A nanobody against a spider phosphopantetheinyl transferase

The starting design was a 112-residue nanobody that met L-aminoadipate-semialdehyde dehydrogenase-phosphopantetheinyl transferase from Argiope bruennichi mainly through its three CDR loops. All structures and outcomes here were computed, and none was measured experimentally. Numbering runs sequentially along each chain, without an antibody scheme.

Target (possibly one domain of the enzyme): MVGRLLMRKVVNECLGFPYNEISFSRSSSGKPFLEKCDGFDFNISHHGDFCVLAAEYNCRVGVDVMKVEYRGKETSIEEYFSLMKRLFSSHEWNFIAQPGSEKEQLSRFYRVWCLKESCVKATGFGLAFNLQGLSFSCPTPILNQGIITEDTTVYENGNLKPQWKFEETFLDDNHCVAVATEPVHQENFEEKSMNQKILSFLHLMI

Starting nanobody: EVQLVESGGGLVQAGGSLRLSCVASGIIFDLLYMAWYRQPPGNERDWVATINTRTIFYADSVKGRFTVSRDNAKNTLYLQMNSLEPEDTATYYCWDLVRDIWGQGTLVTVSS

The predicted pose of the binder on its target:
């Protein structure tokens, strides 16, 4: 599995574990974690032509990659969005449905979806029940390849959740990625010089 | 008009297994955000499991015993139930979270 090779490579290069000492397990929600390394979290996602990994210390980490493409088959984009209405909040729909080409609207649609999935993957169960109550605000309207956008925020049931951090970009013309991190430690907020985020990806040619 | 139809319920002995199906029909439909709920006799509906695009979440009471899977080519969601206990007796429903559509339910009875 290409994703397992990427995980092992990142652990070897960033943590210095010999390959024969790298062991992964799964949590009760099915999320993989690294044995013998408290405080290290990671997540992996595969969609379209990419497999992506995000890792961080002292945070829960979720990552999602989405290929921007129309999947409404014979329906119009407006009809497809109507069928998907409960996926997003009213605030998010106002962002998605702003005037523009179909490609621009689809890019916004998948961007917000990718943000939601990254957040759900980082923490799991409670957020999966209330997709409309989880509402993203995107001050930067367009993501650009090679630029990391970090100003996106999330509201849960109307309350800003400033502990969540999001990093977004396009990997190419048709793939967006979102990384969600939330601090897990409740001790003092002393930052260490080793607090580094890892975003790694592999372009799959298949 | 989207419809969800559950099937596969029945009577099973404690410790046994049962596989439920939820077939979606109607307009164009992706089984992206689906859930299984159950309603024990005389009680409220309880959450069993949720599947989003790539992640499945389970209630603590069913973890390790129940498995959700999906076949998008058949528009079908499955619930594999193993090591059944009398407390699992309920009407099981599938729910399309995005469209807010419920199936009619399938009854599972676990005898001791």
């Amino acid at each position: 599995m290409v994703g397992r090779l990427l995980m092992r490579k990142v652990v070897n290069e960033c943590l210095g574990f010999p390959y024969n000492e790298i062991s992964f397990s799964r949590s009760s929600s099915g999320k993989p974690f690294l044995e013998k390394c408290d405080g290290f979290d990671f997540n992996i996602s595969h969609h379209g032509d990419f497999c992506v990994l995000a890792a961080e210390y002292n945070c829960r980490v979720g990552v999602d990659v989405m290929k921007v493409e129309y999947r409404g088959k014979e329906t119009s984009i407006e009809e497809y969005f109507s069928l998907m209405k409960r996926l997003f909040s009213s605030h998010e729909w106002n962002f998605i449905a702003q005037p523009g080409s179909e490609k621009e609207q689809l890019s916004r649609f998948y961007r917000v979806w990718c943000l939601k999935e990254s957040c759900v993957k980082a923490t799991g169960f409670g957020l999966a029940f209330n997709l409309q109550g989880l509402s993203f605000s995107c001050p930067t309207p367009i993501l650009n390849q090679g630029i990391i956008t970090e100003d996106t925020t999330v509201y849960e049931n109307g309350n800003l959740k400033p502990q969540w951090k999001f990093e977004e970009t396009f990997l190419d013309d048709n793939h967006c990625v979102a990384v969600a991190t939330e601090p897990v430690h409740q001790e003092n907020f002393e930052e260490k010089s080793m607090n580094q985020k890892i975003l790694s990806f592999l372009h799959l040619m298949i | 008009e989207v419809q969800l139809v559950e099937s596969g319920g029945g009577l099973v002995q404690a410790g046994g297994s049962l596989r439920l199906s939820c077939v979606a029909s109607g307009i164009i439909f992706d089984l992206l955000y689906m859930a299984w709920y159950r309603q024990p006799p005389g009680n409220e509906r309880d959450w069993v499991a949720t599947i989003n695009t790539r992640t499945i979440f389970y209630a603590d009471s069913v973890k390790g015993r129940f498995t959700v899977s999906r076949d998008n080519a058949k528009n079908t969601l499955y619930l594999q139930m193993n090591s059944l206990e009398p407390e699992d007796t309920a009407t099981y429903y599938c729910w399309d979270l995005v469209r807010d559509i419920w199936g009619q339910g399938t009854l599972v009875t676990v005898s001791s």

In CDR1, L32 and Y33 lay against target W113. Y33, along with N52 and T53 of CDR2, hydrogen-bonded to target E117, while F57 covered target G124, F125 and A128. In CDR3, V98 rested on target M84 and D100 formed a salt bridge with target R86.

The first mutant, L32Y, left predicted affinity essentially unchanged. Tyrosine preserved leucine's packing on target W113 and added a hydrogen bond to target R71, to no net benefit. The starting design remained the current lead.

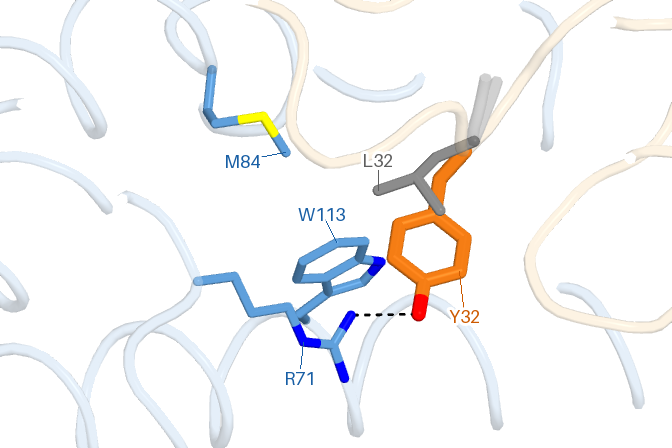
L32Y near target R71, M84 and W113, with the old side chain gray, the new one orange and target residues blue. These views use one predicted model apiece and draw its polar contacts as dashes; only those that persist from model to model count as bonds in the text.

With T50S and R99P, the modelled interaction got weaker, and no reliable pose emerged. T50 had only grazed target A128 and F129, and R99 target L83, M84 and R86. Proline may have constrained the CDR3 backbone, but the changes were not tested separately.

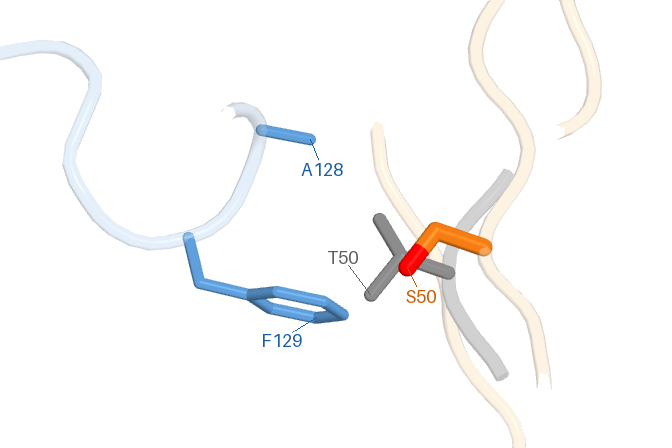
T50S beside target A128 and F129.

Y33D with I56N was predicted to diminish binding greatly, and the mutant could not be placed with confidence. I56 had hardly reached target S29, whereas Y33 had packed against target L87, W113 and L131. Aspartate would plausibly suit that hydrophobic patch poorly, especially near the negative charge of target E117.

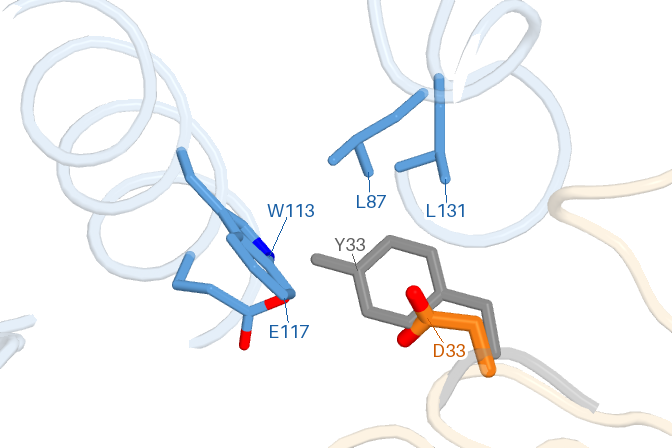
Y33D overlaid on the earlier pose, with target L87, W113, E117 and L131.

Predicted affinity was lower for T55Y with D100G, whose pose was uncertain. The pair put a bulky ring where threonine had brushed target K121 and removed the carboxylate that paired with target R86. Either could have been costly.

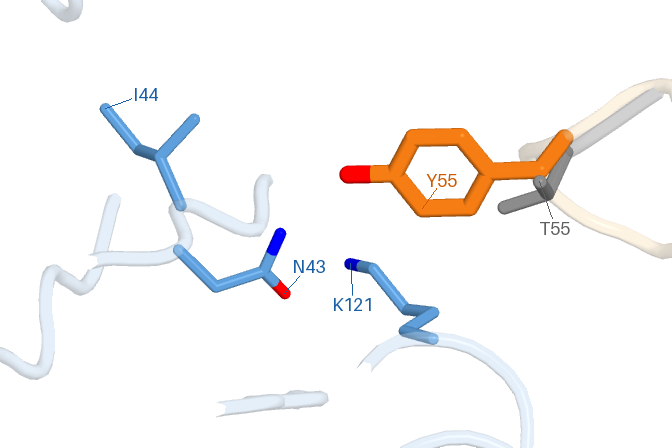
T55Y overlaid on the earlier pose, with target N43, I44 and K121.

T50N with R54H made the modelled interaction stronger, and this mutant became the current lead. Arginine's hydrogen bond to the backbone of target H46 gave way to a light contact between histidine and target D64, while N50 just reached target A128. These sparse contacts did not explain the gain.

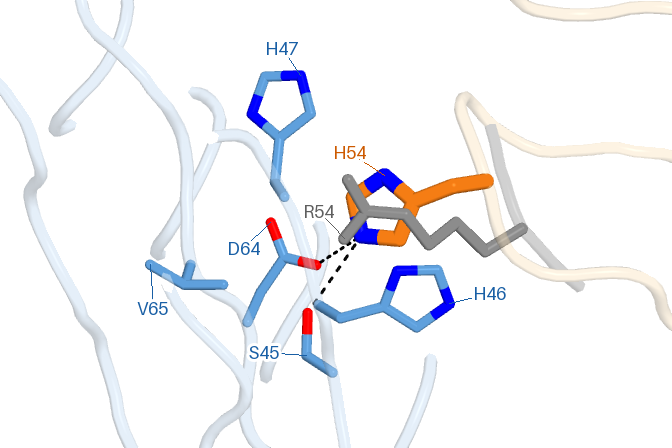
R54H near target H46, H47 and D64.

I28W made no appreciable difference to predicted affinity and was not kept. A backbone hydrogen bond to target K73 was exchanged for packing on target R71 and G72, suggesting that this loop had room for a large hydrophobic residue.

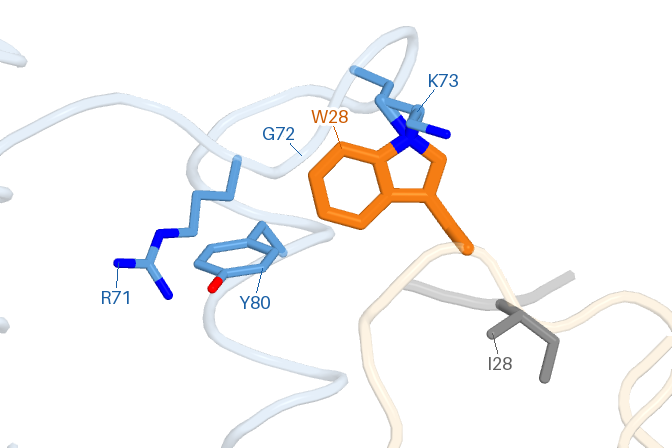
I28W with target R71, G72, K73 and Y80.

N52L and L97Y together were predicted to boost binding, and both were carried forward. Where asparagine had made only glancing contacts, leucine packed on target V120 and A128, a nonpolar surface suited to it. Y97 retained the backbone hydrogen bond to target R86 and the packing on target L131, while also lying against R86 and hydrogen-bonding to the L131 backbone. Either change could have supplied the gain.

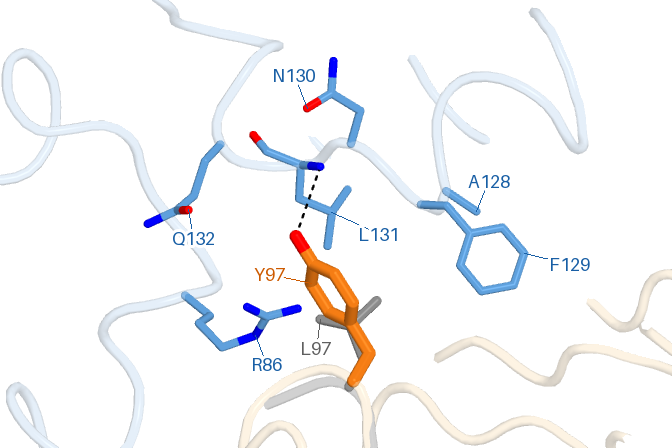
L97Y near target R86, L131 and Q132.

Predicted affinity was higher with L32I and T55S, which joined the current lead. Serine hydrogen-bonded to target E117, where threonine had merely skimmed target K121. Isoleucine gave up most of leucine's contact with target M84 and W113, but binder D30 and L31 now packed on target Y110 and L87, respectively. The benefit may have come from the new bond, a resettled CDR1, or both.

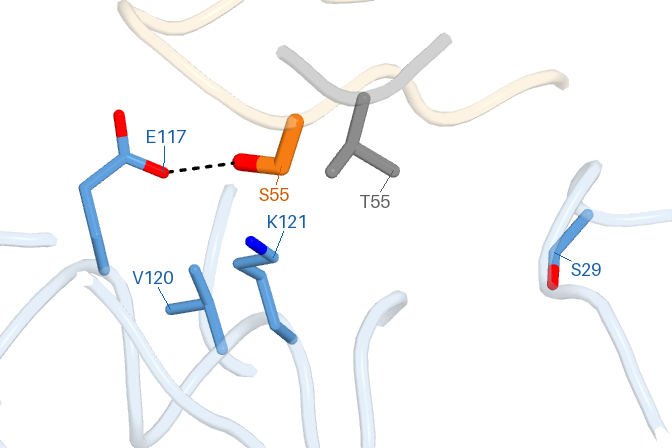
T55S with target E117, V120 and K121.

The modelled interaction became far weaker with F57E and Y97W. Phenylalanine had covered target V120, G124 and A128, whereas glutamate packed only on target F125, probably a poor place for a charge. Tryptophan still lay on target R86 but lost a hydrogen bond to its backbone. Binder D30 and L31 also lost their packing on target Y110 and L87.

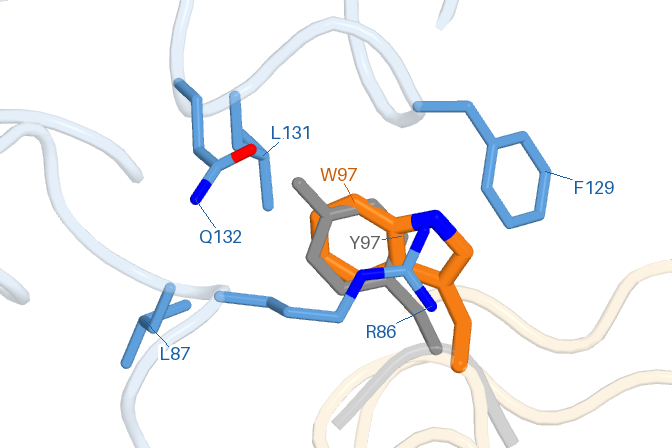
Y97W near target R86, L87 and L131.

D30F with L52I gave much lower predicted affinity. D30 had formed a salt bridge with target R71 and hydrogen bonds to target Y80 and Y110, which phenylalanine's side chain could not reproduce. The pose shifted, I52 met target F129 in place of W113, and binder L31 left target L87, F109 and Y110.

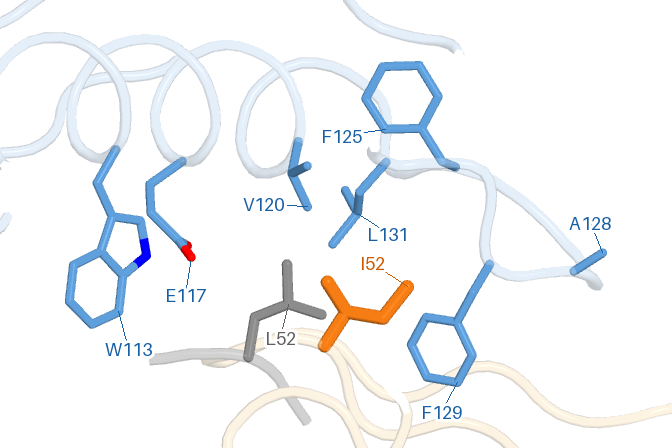
L52I with target W113, V120, F129 and L131.

D30E and L31Y were predicted to diminish binding. Glutamate kept the salt bridge to target R71 but lost the hydrogen bonds to target Y80 and Y110. Y31 stayed on target W113 but traded target L87, F109 and Y110 for polar contacts with target H47 and R71. Keeping the charge was apparently not enough when the fit of both residues altered.

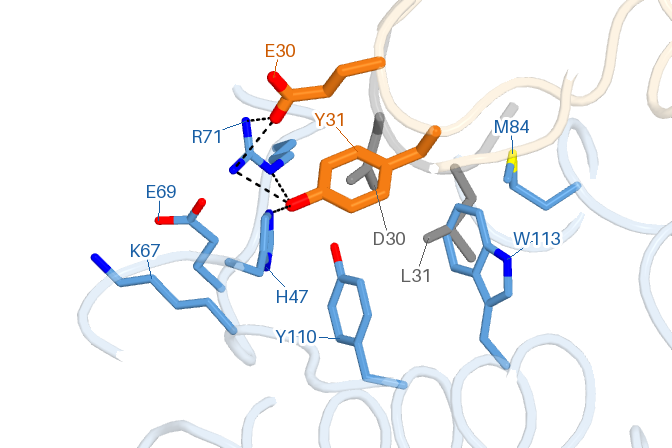
L31Y and D30E near target H47, R71, Y110 and W113.

N50T, which restored the original threonine, made the modelled interaction stronger and was adopted into the current lead. Asparagine had scarcely touched target A128, and threonine made no persistent target contact, so the effect was probably indirect. Binder L31 gained packing on target F88, L52 on target V120 and Y97 on target Q132. In hindsight, R54H seemed the likelier source of the earlier gain alongside T50N, although the background had since changed.

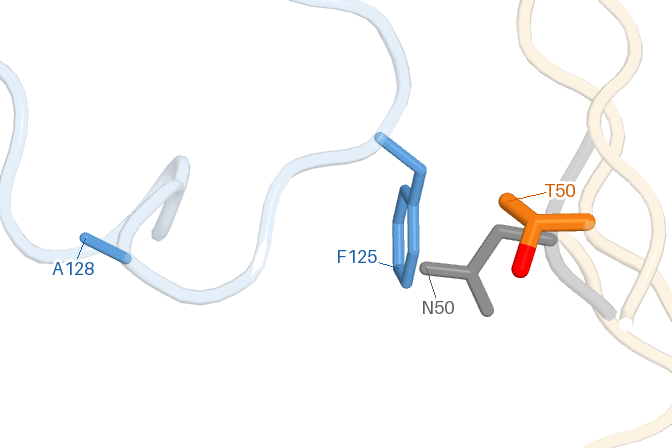
N50T beside target F125 and A128.

Predicted affinity was far lower for Y33G with F57Y. Glycine removed the ring that had rested on target L87 and L131, presumably leaving a gap. Y57 kept phenylalanine's contact with target G124 but lost those with V120 and F125. New hydrogen bonds from binder T53 and H54 did not compensate.

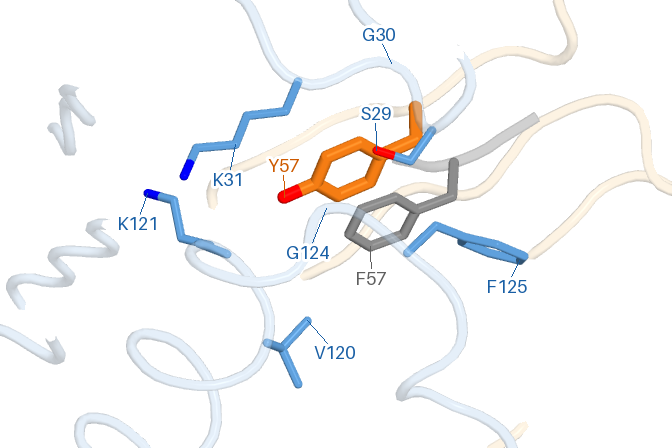
F57Y with target V120, G124 and F125.

D30W with L52I left the modelled interaction much weaker. Tryptophan packed on target E69, R71 and Y110 without aspartate's salt bridge or hydrogen bonds. Isoleucine, branched closer to the backbone than leucine, met target W113 and A128 instead of E117, V120 and L131. Since both aromatic replacements of D30 came with L52I, the two positions' contributions could not be separated.

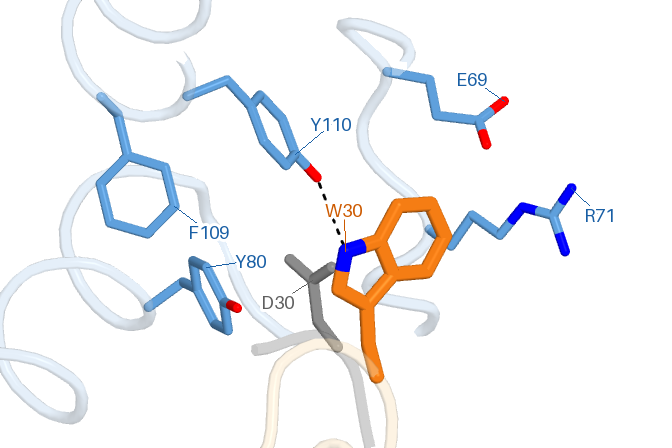
D30W near target R71, Y80 and Y110.

H54V with V98D was predicted to diminish binding sharply, and no dependable pose was found. In the current lead, H54 lay against target H47 and M66 and hydrogen-bonded to target D64, a bond valine's side chain could not make. V98 had packed on target M84 and L87, where a carboxylate would probably be unwelcome.

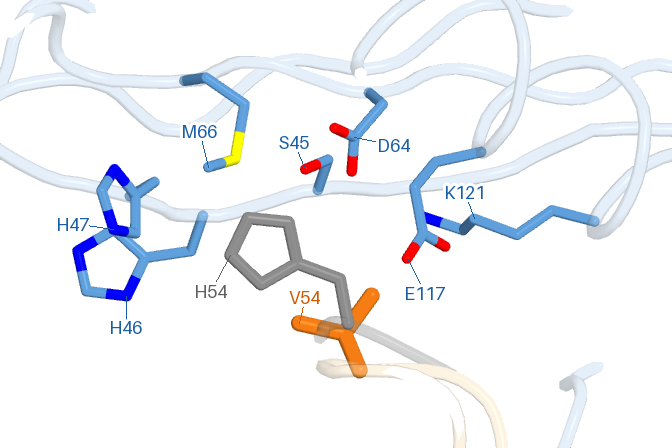
H54V with target H47, D64 and M66.

For L52R with Y97S, predicted affinity was much lower. Arginine formed a salt bridge with target E117 and still touched target V120, but lost leucine's contact with target L131. Serine kept a backbone hydrogen bond to target R86 while forfeiting the ring's packing on target R86, L87 and Q132. The new ion pair apparently could not offset the lost packing.

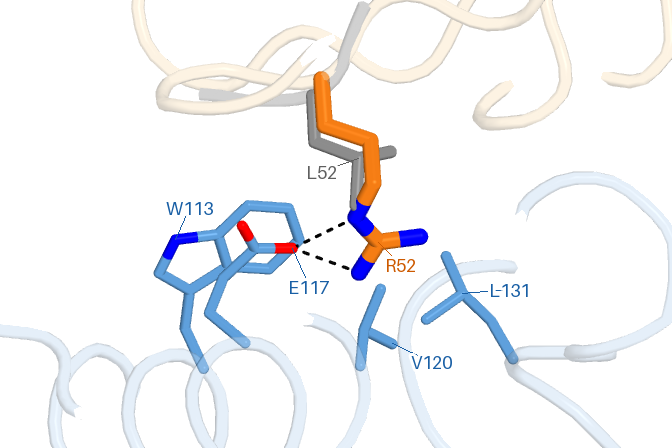
L52R near target E117, V120 and L131.

I28T alone made the modelled interaction far weaker. Isoleucine had packed on target G72 and Y80, whereas threonine touched target T75 and formed a backbone hydrogen bond with target K73. The pose shifted, and binder D30 lost packing on target R71 and its contacts with target Y80. Given that tryptophan had been tolerated earlier, hydrophobic bulk here probably helped hold CDR1 in place.

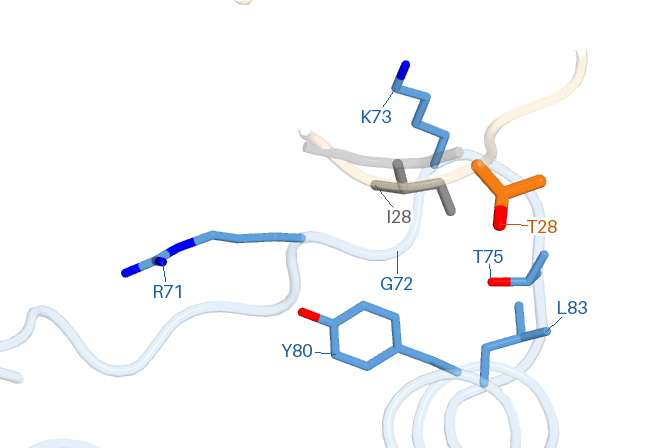
I28T with target G72, K73, T75 and Y80.

T53S with F57Y was predicted to diminish binding substantially. Serine stayed against target W113 but lost threonine's packing on target M66 and its hydrogen bonds to target W113 and E117. Y57 held target V120 and F125 but not G124, and binder L31 slipped off target L87 and F88. One methyl fewer and one hydroxyl more seemed enough to unsettle the wider interface.

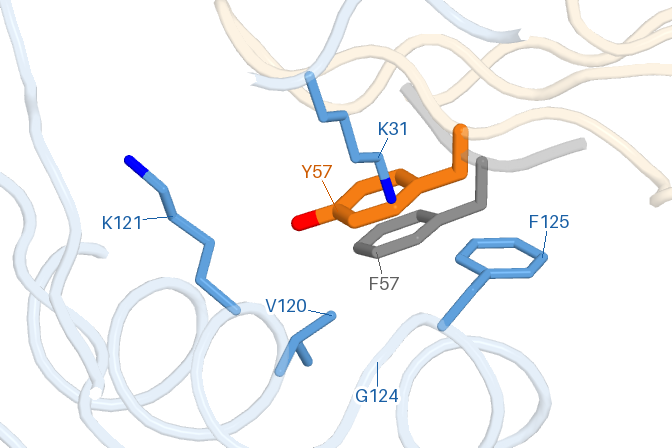
F57Y beside target V120, K121, G124 and F125.

The best design overall was the current lead obtained with N50T. It differed from the start by L32I, N52L, R54H, T55S and L97Y, and had far higher predicted affinity and a confidently modelled interface.

Final nanobody: EVQLVESGGGLVQAGGSLRLSCVASGIIFDLIYMAWYRQPPGNERDWVATILTHSIFYADSVKGRFTVSRDNAKNTLYLQMNSLEPEDTATYYCWDYVRDIWGQGTLVTVSS

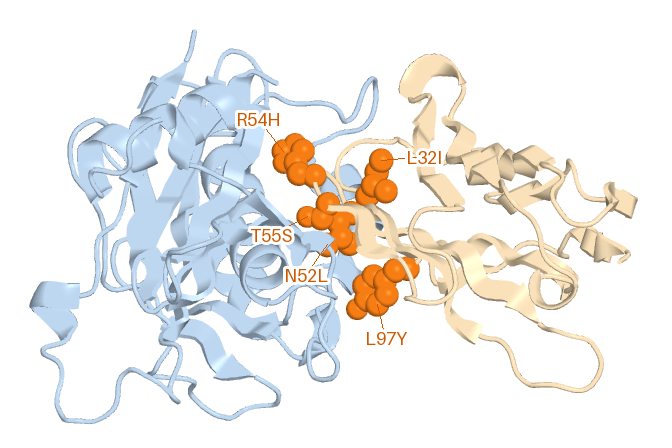
The final complex, with the target pale blue, the nanobody pale orange and side chains that differ from the start as orange spheres.

For this target, the predictions favored hydrophobic packing combined with a few precisely placed polar groups, though most positions were tested only in pairs. In CDR1, that meant hydrophobic bulk at 28 against target Y80, aspartate at 30 for target R71, Y80 and Y110, leucine at 31 among target L87, F88, F109 and W113, and tyrosine at 33 over target L87 and L131. In CDR2, they favored threonine at 50, leucine at 52 and phenylalanine at 57 around target V120, threonine at 53 and serine at 55 near target E117, and histidine at 54 for target D64. In CDR3, tyrosine at 97 and aspartate at 100 lay against target R86, with valine at 98 on target M84 and L87.

The predictions argued against putting charges on the nonpolar patches, shrinking the rings at 33 and 97, or placing a small polar residue at 28. They also gave reason to avoid seemingly conservative changes such as D30E, L52I, T53S and F57Y, each of which appeared only in mutants with lower predicted affinity.